Antibody Fv variants against a clostridial DUF4318 domain-containing protein

Target sequence: MHKMFKKAFDVPYEDISEYPTPAKAMEAISKYCEANGETCVFTGDDEVEISGIKYEICRGVSPLNLGYGIACKEK

Starting Fv: VH: QVQLVQSGAEVKKPGASVKVSCKASGYTSTYYIIHWVRQAPGQGLEWMGRISFHKGRTKYAPRLQDRVTMTRDTSTSTVYMELSSLRSEDTAVYYCARTQSFKKIYWGQGTTVTVSS VL: DVVMTQSPLSLPVTLGQPASISCKSSQSVLDKLNKDNLNWFQQRPGQSPRRLIYWASTLVSGVPDRFSGSGSGTDFTLKISRVEAEDVGVYYCMQYDDRSITFGQGTRLEIK

In silico complex, binder last:
């Protein structure tokens, strides 16, 4: 049995009461990248390349926020 | 410094309603959710519902949705939880809790509501 | 509705010894990130609850590392490696989904 562990992280998201649209997710991830000196290239509604690494953008329920949230999962 | 201050203890008869307030202070952001959680004497925690402060949108626990109403007042940074048709099993401590992205959960001090004949 | 079931409901422990609390959900709490929507809360006597763990195993900043969480899907465990006097209280698992939040019944940890 193999387990593959890929980098995943939560992204700060302003209005946790609202389901994040692709536009809201792009806005939040762009702010994250700017704050951290990372480069971001959005390659689809649910895909972003951050400093050369491709991530799936996951939008939905967040037990961290007890509301909605955004996370990035390495592909 | 974030604080949540709840209204004082209430004693009610069965069939009445109670309205508990939860006032937030110590910051200016409106992008948060207030959850309401109650705890009957000697029992566990029960989630009642939540209200977004920014837009006033609500979600209620299915078991309580016909009796609970949550509202907010933006001018006073206060959220209200009203529970109607009170029964003895509604005797509990009622907590408000604030959640916000990447922030610690802040809890009110609790409000004891006693329903007795 | 998701039902969260804890065991044991009462857990007497000798100071310095380990403690283990089980939580089972009636439905998988796994999200599309393969992360479990599972929190652990501690409520000390006379206090409001505080969160210890989210995502089943991620420790909240400031929580002692003697606390750990494990499990996936429907079966979860909270462990305390060496119980301290300040660990007395009731521990709750909690799931969050798009519809509601549900807590386990609680496990009362006490020093024997």
């Amino acid at each position: 049995m193999h387990k593959m562990f890929k980098k995943a992280f939560d992204v700060p998201y302003e209005d946790i009461s609202e389901y994040p649209t692709p536009a809201k997710a792009m806005e939040a991830i762009s702010k994250y990248c700017e704050a951290n000196g990372e480069t971001c290239v959005f390659t689809g509604d649910d895909e972003v390349e951050i400093s050369g690494i491709k991530y799936e953008i996951c939008r939905g329920v967040s037990p961290l926020n007890l509301g909605y949230g955004i996370a990035c999962k390495e592909k | 410094q974030v604080q949540l201050v709840q209204s004082g203890a209430e004693v009610k008869k069965p069939g009445a309603s109670v309205k508990v307030s939860c006032k937030a202070s110590g910051y200016t952001s409106t992008y948060y959710i207030i959850h309401w959680v109650r705890q009957a004497p000697g029992q566990g925690l029960e989630w009642m519902g939540r209200i977004s402060f920014h837009k006033g949108r609500t979600k209620y626990a299915p078991r309580l949705q016909d009796r609970v109403t949550m509202t907010r007042d933006t001018s006073t940074s206060t959220v209200y939880m009203e529970l109607s048709s009170l029964r003895s099993e509604d005797t509990a401590v009622y907590y408000c809790a604030r959640t916000q992205s990447f922030k610690k959960i802040y809890w009110g001090q609790g409000t004891t509501v006693t329903v007795s004949s | 509705d998701v039902v969260m079931t804890q065991s044991p409901l009462s857990l007497p422990v000798t100071l310095g010894q380990p403690a283990s609390i089980s939580c089972k959900s009636s439905q998988s709490v796994l999200d599309k990130l393969n992360k479990d929507n599972l929190n652990w809360f501690q409520q000390r006597p006379g206090q409001s609850p505080r969160r210890l763990i989210y995502w089943a195993s991620t420790l909240v900043s400031g929580v002692p590392d003697r606390f750990s969480g494990s499990g996936s899907g429907t079966d979860f465990t909270l462990k305390i490696s060496r119980v301290e006097a300040e660990d007395v209280g009731v521990y709750y698992c909690m799931q969050y989904d798009d519809r509601s939040i549900t807590f386990g019944q609680g496990t009362r940890l006490e020093i024997k």

Heavy- and light-chain residues carry the prefixes H: and L:, and unprefixed residues belong to the target. Numbering is sequential along each chain and follows no antibody scheme. Every structure and binding outcome here is computed, not measured.

The site has two main parts. The acidic stretch from D10 to E18 faces the heavy-chain CDRs. The largely hydrophobic stretch from V61 to Y68, which turns through a loop at P63, L64 and N65, meets both chains. Each variant is built on the running best, initially the starting Fv, and compared with it.

1. The predicted effect of H:K59L/H:T99L on target engagement is a large reduction. In CDR-H3, H:T99 hydrogen-bonds to the N65 backbone and rests against L66, while H:K59 in CDR-H2 only grazes Y68. The variant cannot be placed reliably on the target. Leucine is bulkier than threonine and lacks its hydroxyl, which may matter beside N65, but neither mutation is tested alone.

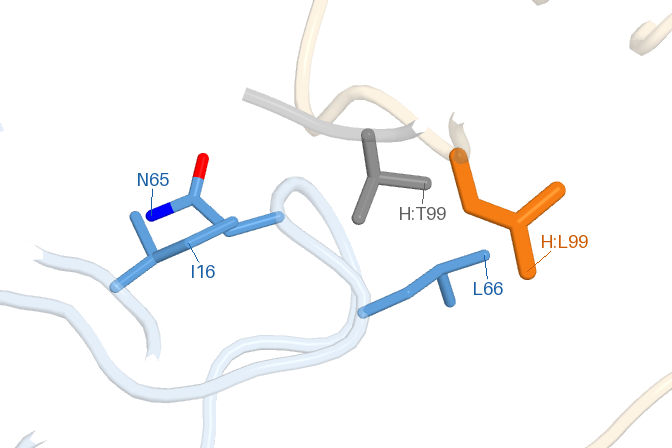
H:T99L overlaid on the earlier pose near I16, N65 and L66, with the old side chain gray, the new one orange and target residues blue. Only one of the repeated predictions is pictured each time, with dashes for its possible hydrogen bonds; a bond that most other predictions lack is treated as absent in the text.

2. Of the running best and the L:N34G variant, the better predicted binder is the running best, by far. L:N34 in CDR-L1 makes only marginal contact with K73, so its contacts do not explain why the variant has no dependable pose. Glycine may make the loop too flexible.

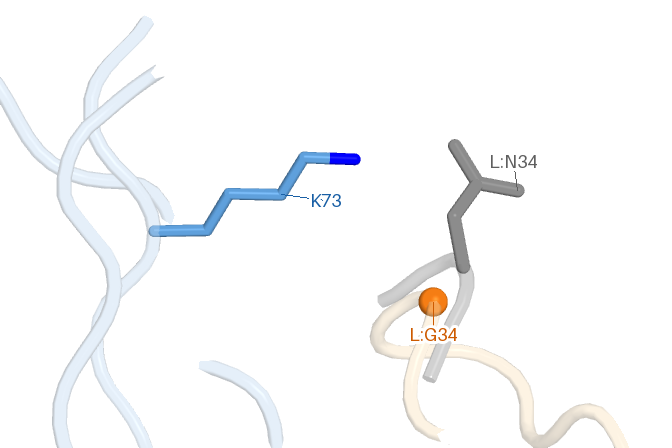
L:N34G overlaid on the earlier pose beside K73.

3. In the predictions, H:I33S appears to compromise binding severely. The CDR-H1 isoleucine lies against I16 and S17, and with serine no convincing complex emerges. A small polar side chain probably cannot replace the hydrophobic cover over I16.

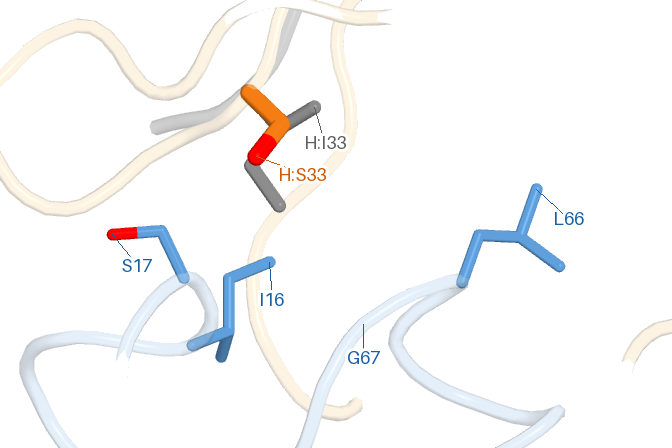
H:I33S on the earlier pose, with I16, S17, L66 and G67.

4. For mutant H:I33V/H:S101N, predicted binding is diminished. The shorter valine keeps I16 but loses S17. In CDR-H3, asparagine retains serine's hydrogen bond to the Y13 backbone, adds one to N65 and reaches P12. Elsewhere, H:K55 gains a salt bridge with D15, while H:H35 loses its bond to the L66 backbone. The losses seem to outweigh the gains, though the two mutations cannot be judged separately.

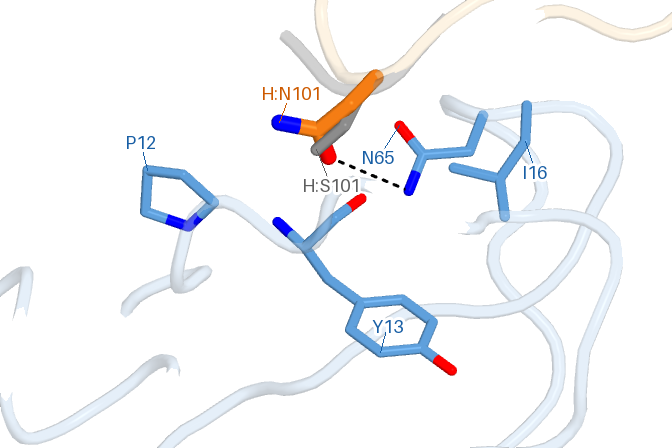
H:S101N among P12, Y13, I16 and N65.

5. The effect of L:Y54M on modelled engagement is a steep drop. This framework tyrosine sits against L64, and the methionine variant has no trustworthy placement. A flat, rigid ring may support the target's loop better than a flexible chain does.

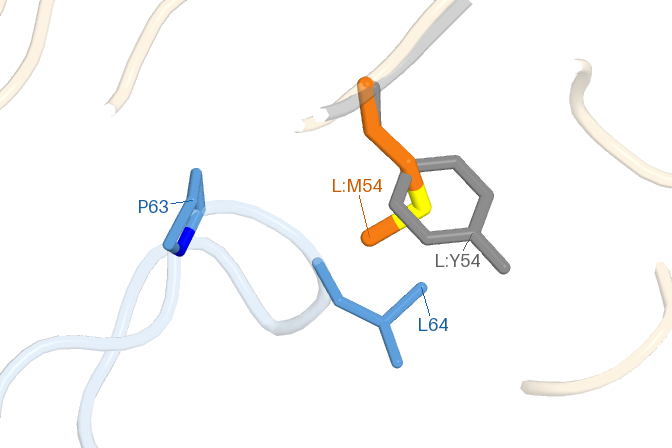
L:Y54M on the earlier pose, beside P63 and L64.

6. Between the running best and H:F102E/L:Y96T, the variant is the better predicted binder. In CDR-H3, H:F102 covers D10, V11, P12 and L64. Glutamate keeps D10 and P12, hydrogen-bonds to the V11 backbone and uses its own backbone to bond to N65, although it puts a negative charge near D10. In CDR-L3, threonine keeps V61 and P63 but gives up L66 and G67. New hydrogen bonds link H:R50 to the L66 backbone and L:N39 to the P63 backbone. Removing one or both rings may let the target's loop settle more closely. Both mutations are carried forward.

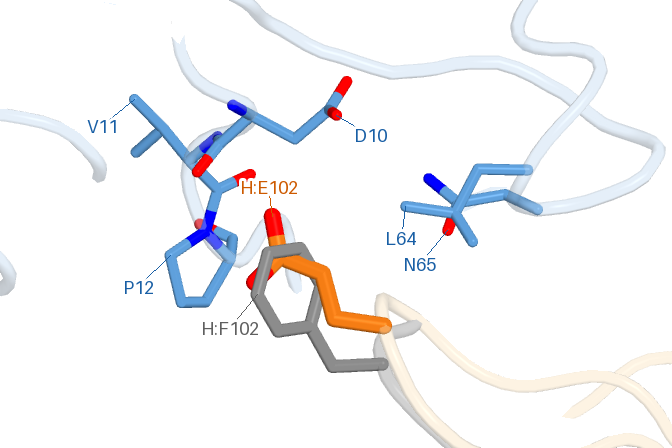
H:F102E with D10, V11, P12, L64 and N65.

7. As modelled, L:I101F appears to weaken binding greatly. The CDR-L3 isoleucine only brushes L66, and phenylalanine leaves the complex without a reliable arrangement. Light contact need not mean spare room: the ring may crowd L66 or neighbouring Fv residues.

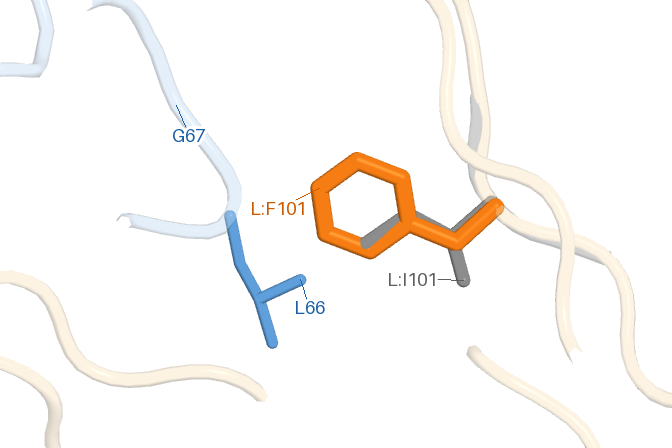
L:I101F overlaid on the earlier pose near L66 and G67.

8. For mutant L:W55I, computed binding is reduced. Both side chains meet P63 from CDR-L2, but the variant loses the hydrogen bond from the L:L33 backbone to K73. Tryptophan's broad face probably suits proline better and may help position the light chain.

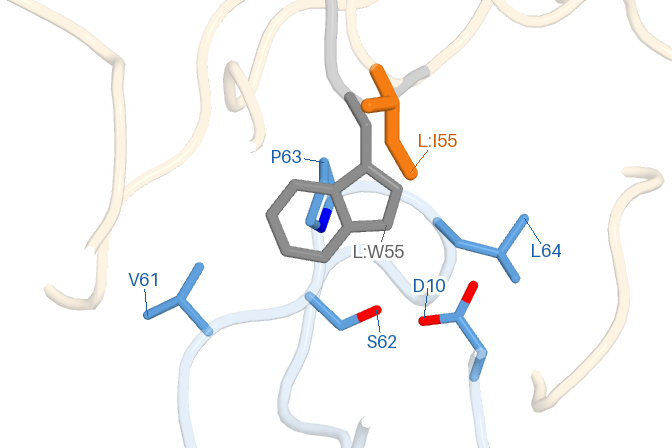
L:W55I with D10 and the segment from V61 to L64.

9. The predicted effect of L:T96I on engagement is an improvement. Isoleucine keeps threonine's contacts with V61 and P63 and also reaches L66, as the original tyrosine does. It plausibly fits this nonpolar patch by offering more hydrocarbon than threonine with less bulk than tyrosine. L:T96I joins H:F102E in the running best.

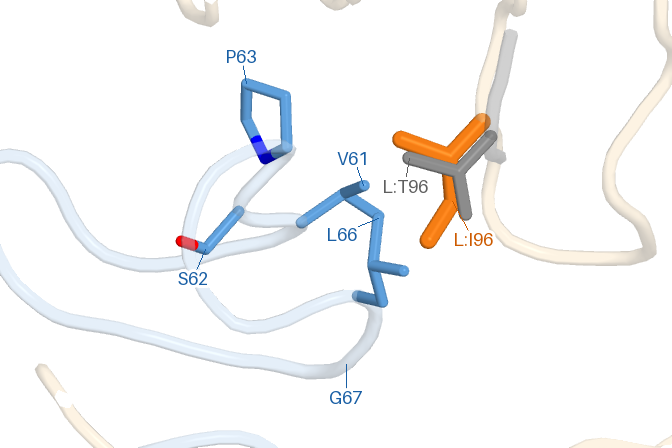
L:T96I among V61, S62, P63, L66 and G67.

10. Of the running best and the H:I33L variant, neither is clearly the better predicted binder. Leucine covers I16 and S17 as isoleucine does, and H:K55 gains a salt bridge with D15. Taken with the serine and valine variants, this suggests that hydrophobic size matters more here than branching. The running best keeps isoleucine.

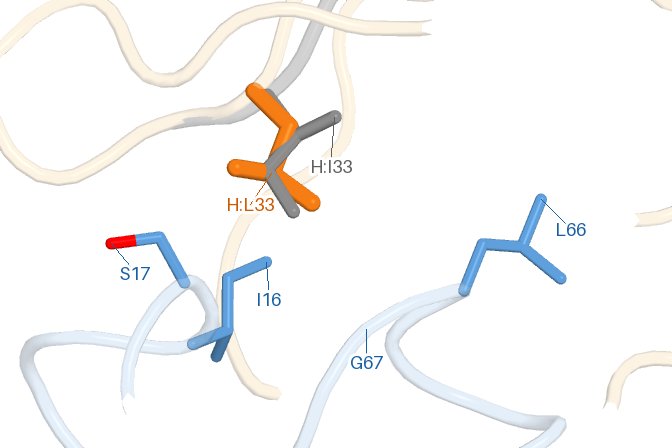
H:I33L beside I16, S17, L66 and G67.

11. In the predictions, H:E102S/L:D98E appears to be about neutral. Serine keeps the backbone bond to N65 and sheds both the packing against D10 and P12 and the like charge near D10. In CDR-L3, L:D98 hardly reaches V61 and Y68, whereas the longer glutamate leans on V61 and hydrogen-bonds to Y68. L:W55 loses a hydrogen bond to D10. Gains and losses may cancel, and neither mutation is kept.

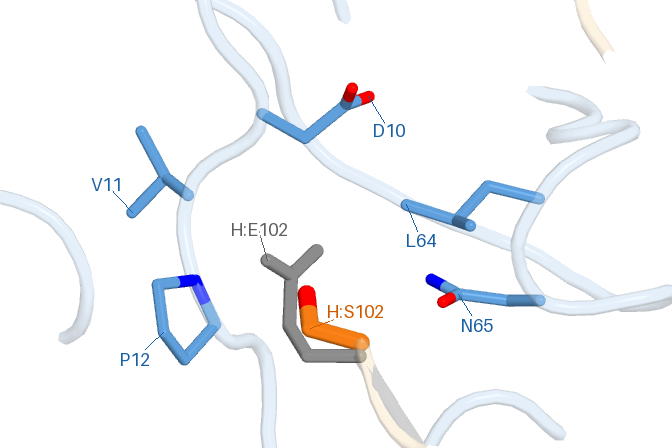
H:E102S near D10, V11, P12, L64 and N65.

12. For mutant H:S101M, expected binding is diminished. Methionine spreads over P12, Y13 and E14 but lacks serine's hydrogen bond to the Y13 backbone. Its neighbour H:E102 loses its packing on D10 and P12 and its bond to N65, although H:K103 picks up L64. A small hydrogen-bonding residue seems to seat CDR-H3 better than a long nonpolar one.

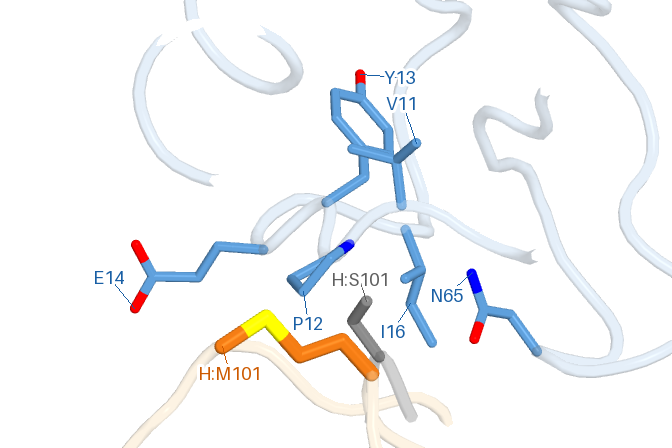
H:S101M with V11 to E14, I16 and N65.

13. The computed effect of H:K55E/L:L33I on engagement is a large decline. In the running best, H:K55 in CDR-H2 forms a salt bridge with E18. Glutamate makes no lasting contact, the bridge from H:R57 to E18 also goes, and CDR-H3 loses packing on Y13 and D10. In CDR-L1, isoleucine touches C58 and K73 but lacks leucine's backbone bond to K73. Charge reversal beside an acidic loop is a likely cause, though it is not isolated.

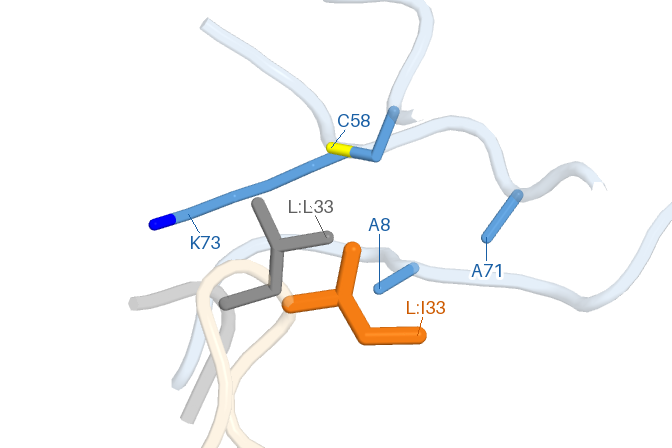
L:L33I near A8, C58, A71 and K73, with the earlier binder overlaid on the new pose.

14. Between the running best and H:Y31G/H:E102T, the running best is much the stronger predicted binder. H:Y31 in CDR-H1 lies across E14 and D15, whereas glycine merely skims that loop. Threonine holds none of the glutamate's contacts steadily. H:S101 lets go of Y13 and H:K55 loses its bridge to E18, while H:K103 gains L64. Either mutation could be loosening the hold on the acidic stretch.

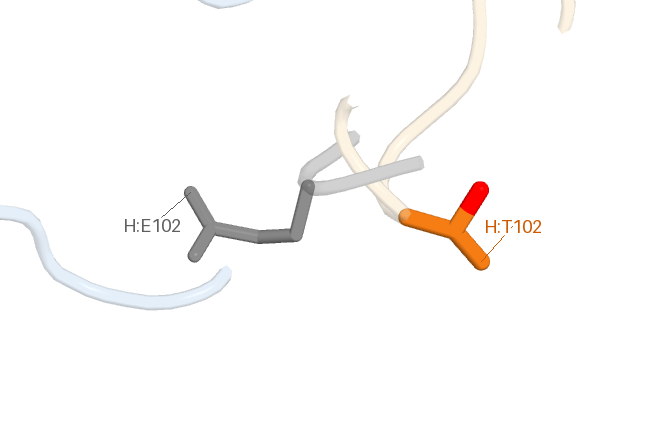
H:E102T with the earlier binder overlaid on the new pose and no target residue near enough to draw.

15. As modelled, H:E102L/L:D97I appears to impair binding badly. Leucine removes the like charge, keeps D10, P12 and the backbone bond to N65, and adds L64. At L:97 in CDR-L3, both residues scarcely meet V61. L:R99 gains contact with Y68, but the hydrogen bonds from H:K59 to Y68 and L:W55 to D10 disappear, as does the packing of L:N39 on P63. The contacts at the mutated positions do not explain the drop, so the cause may be indirect.

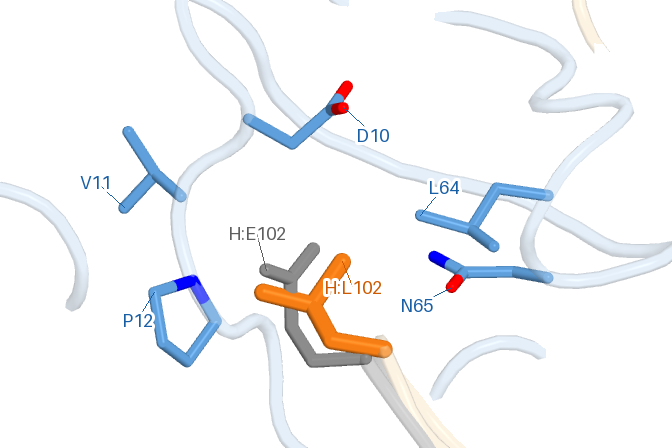
H:E102L beside D10, V11, P12, L64 and N65.

16. For mutant H:E102G, predicted binding is roughly preserved. Glycine retains only the backbone hydrogen bond to N65. This single mutation suggests that the glutamate side chain adds little overall, perhaps because repulsion from D10 offsets its packing on D10 and P12. The running best is unchanged.

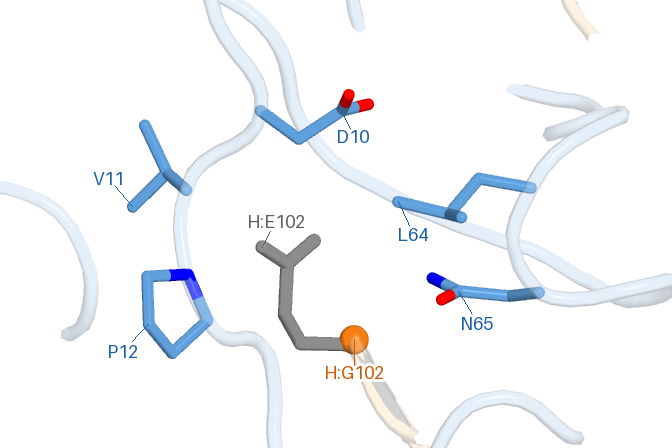
H:E102G with D10, V11, P12, L64 and N65.

17. The effect of L:M94I on predicted engagement is a reduction. The CDR-L3 methionine reaches L66, whereas isoleucine has no consistent target contact. L:I101 closes on L66 instead, and H:E102 loses its packing on D10. Methionine's longer, unbranched chain probably spans the gap better.

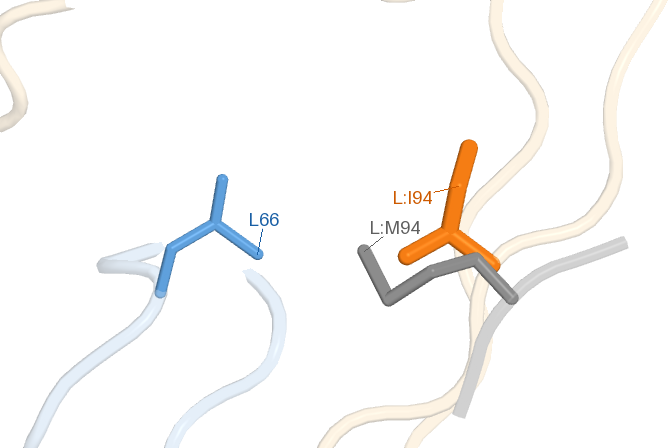
L:M94I beside L66.

18. Of the running best and H:I105L/L:D98E, the better predicted binder is the running best. In CDR-H3, leucine turns a faint contact with L66 into packing, and L:E98 again engages V61 and Y68. H:T99 gains packing on N65, but D10 loses both its packing with H:E102 and its bond to L:W55. That bond is lost in both variants containing L:D98E, although neither isolates the mutation.

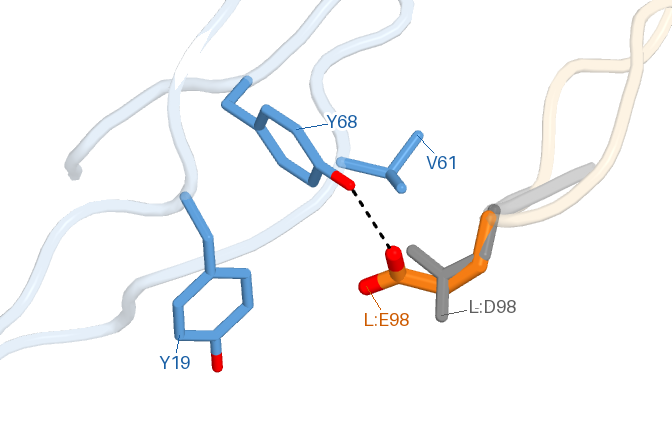
L:D98E with Y19, V61 and Y68.

The best design overall is variant 9, which differs from the start by H:F102E/L:Y96I. It is predicted to bind far better than the starting Fv, and its modelled interface is moderately confident.

Final Fv: VH: QVQLVQSGAEVKKPGASVKVSCKASGYTSTYYIIHWVRQAPGQGLEWMGRISFHKGRTKYAPRLQDRVTMTRDTSTSTVYMELSSLRSEDTAVYYCARTQSEKKIYWGQGTTVTVSS VL: DVVMTQSPLSLPVTLGQPASISCKSSQSVLDKLNKDNLNWFQQRPGQSPRRLIYWASTLVSGVPDRFSGSGSGTDFTLKISRVEAEDVGVYYCMQIDDRSITFGQGTRLEIK

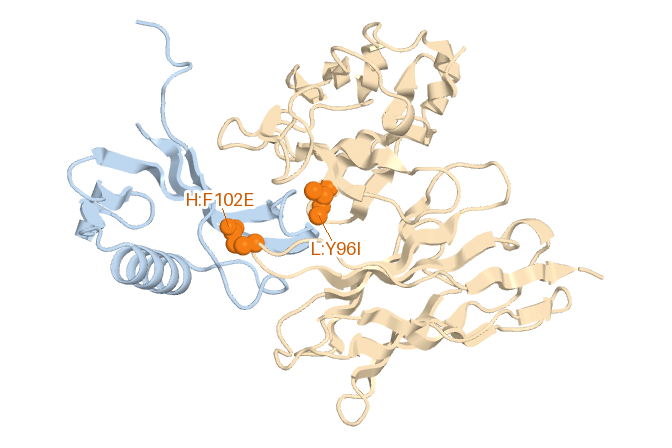
The whole final complex, with the target pale blue, the binder pale orange and the side chains of H:F102E/L:Y96I as orange spheres.

Around V61, P63, L64 and L66, the predictions favor closely fitted hydrophobic side chains: isoleucine at L:96, a long methionine at L:94, and aromatic rings at L:54 and L:55. Polar partners complete this half of the interface, with H:H35, H:T99, L:N39 and L:R51 hydrogen-bonding to the target backbone from P63 to L66.

Along the acidic stretch, they favor isoleucine or leucine at H:33 and a small hydrogen-bonding serine at H:101. The best design also has H:Y31 across E14 and D15, and positive H:K55 and H:R57 at E18, though none of these is mutated alone. At H:102, the backbone bond to N65 seems to matter more than the side chain, since glutamate and glycine fare alike.

The predictions disfavor extra bulk at L:101 or H:101, glycine at L:34, a small polar residue at H:33 and, less certainly, negative charge facing E18. They tend to favor preserving the existing hydrogen bonds over adding contacts at their expense.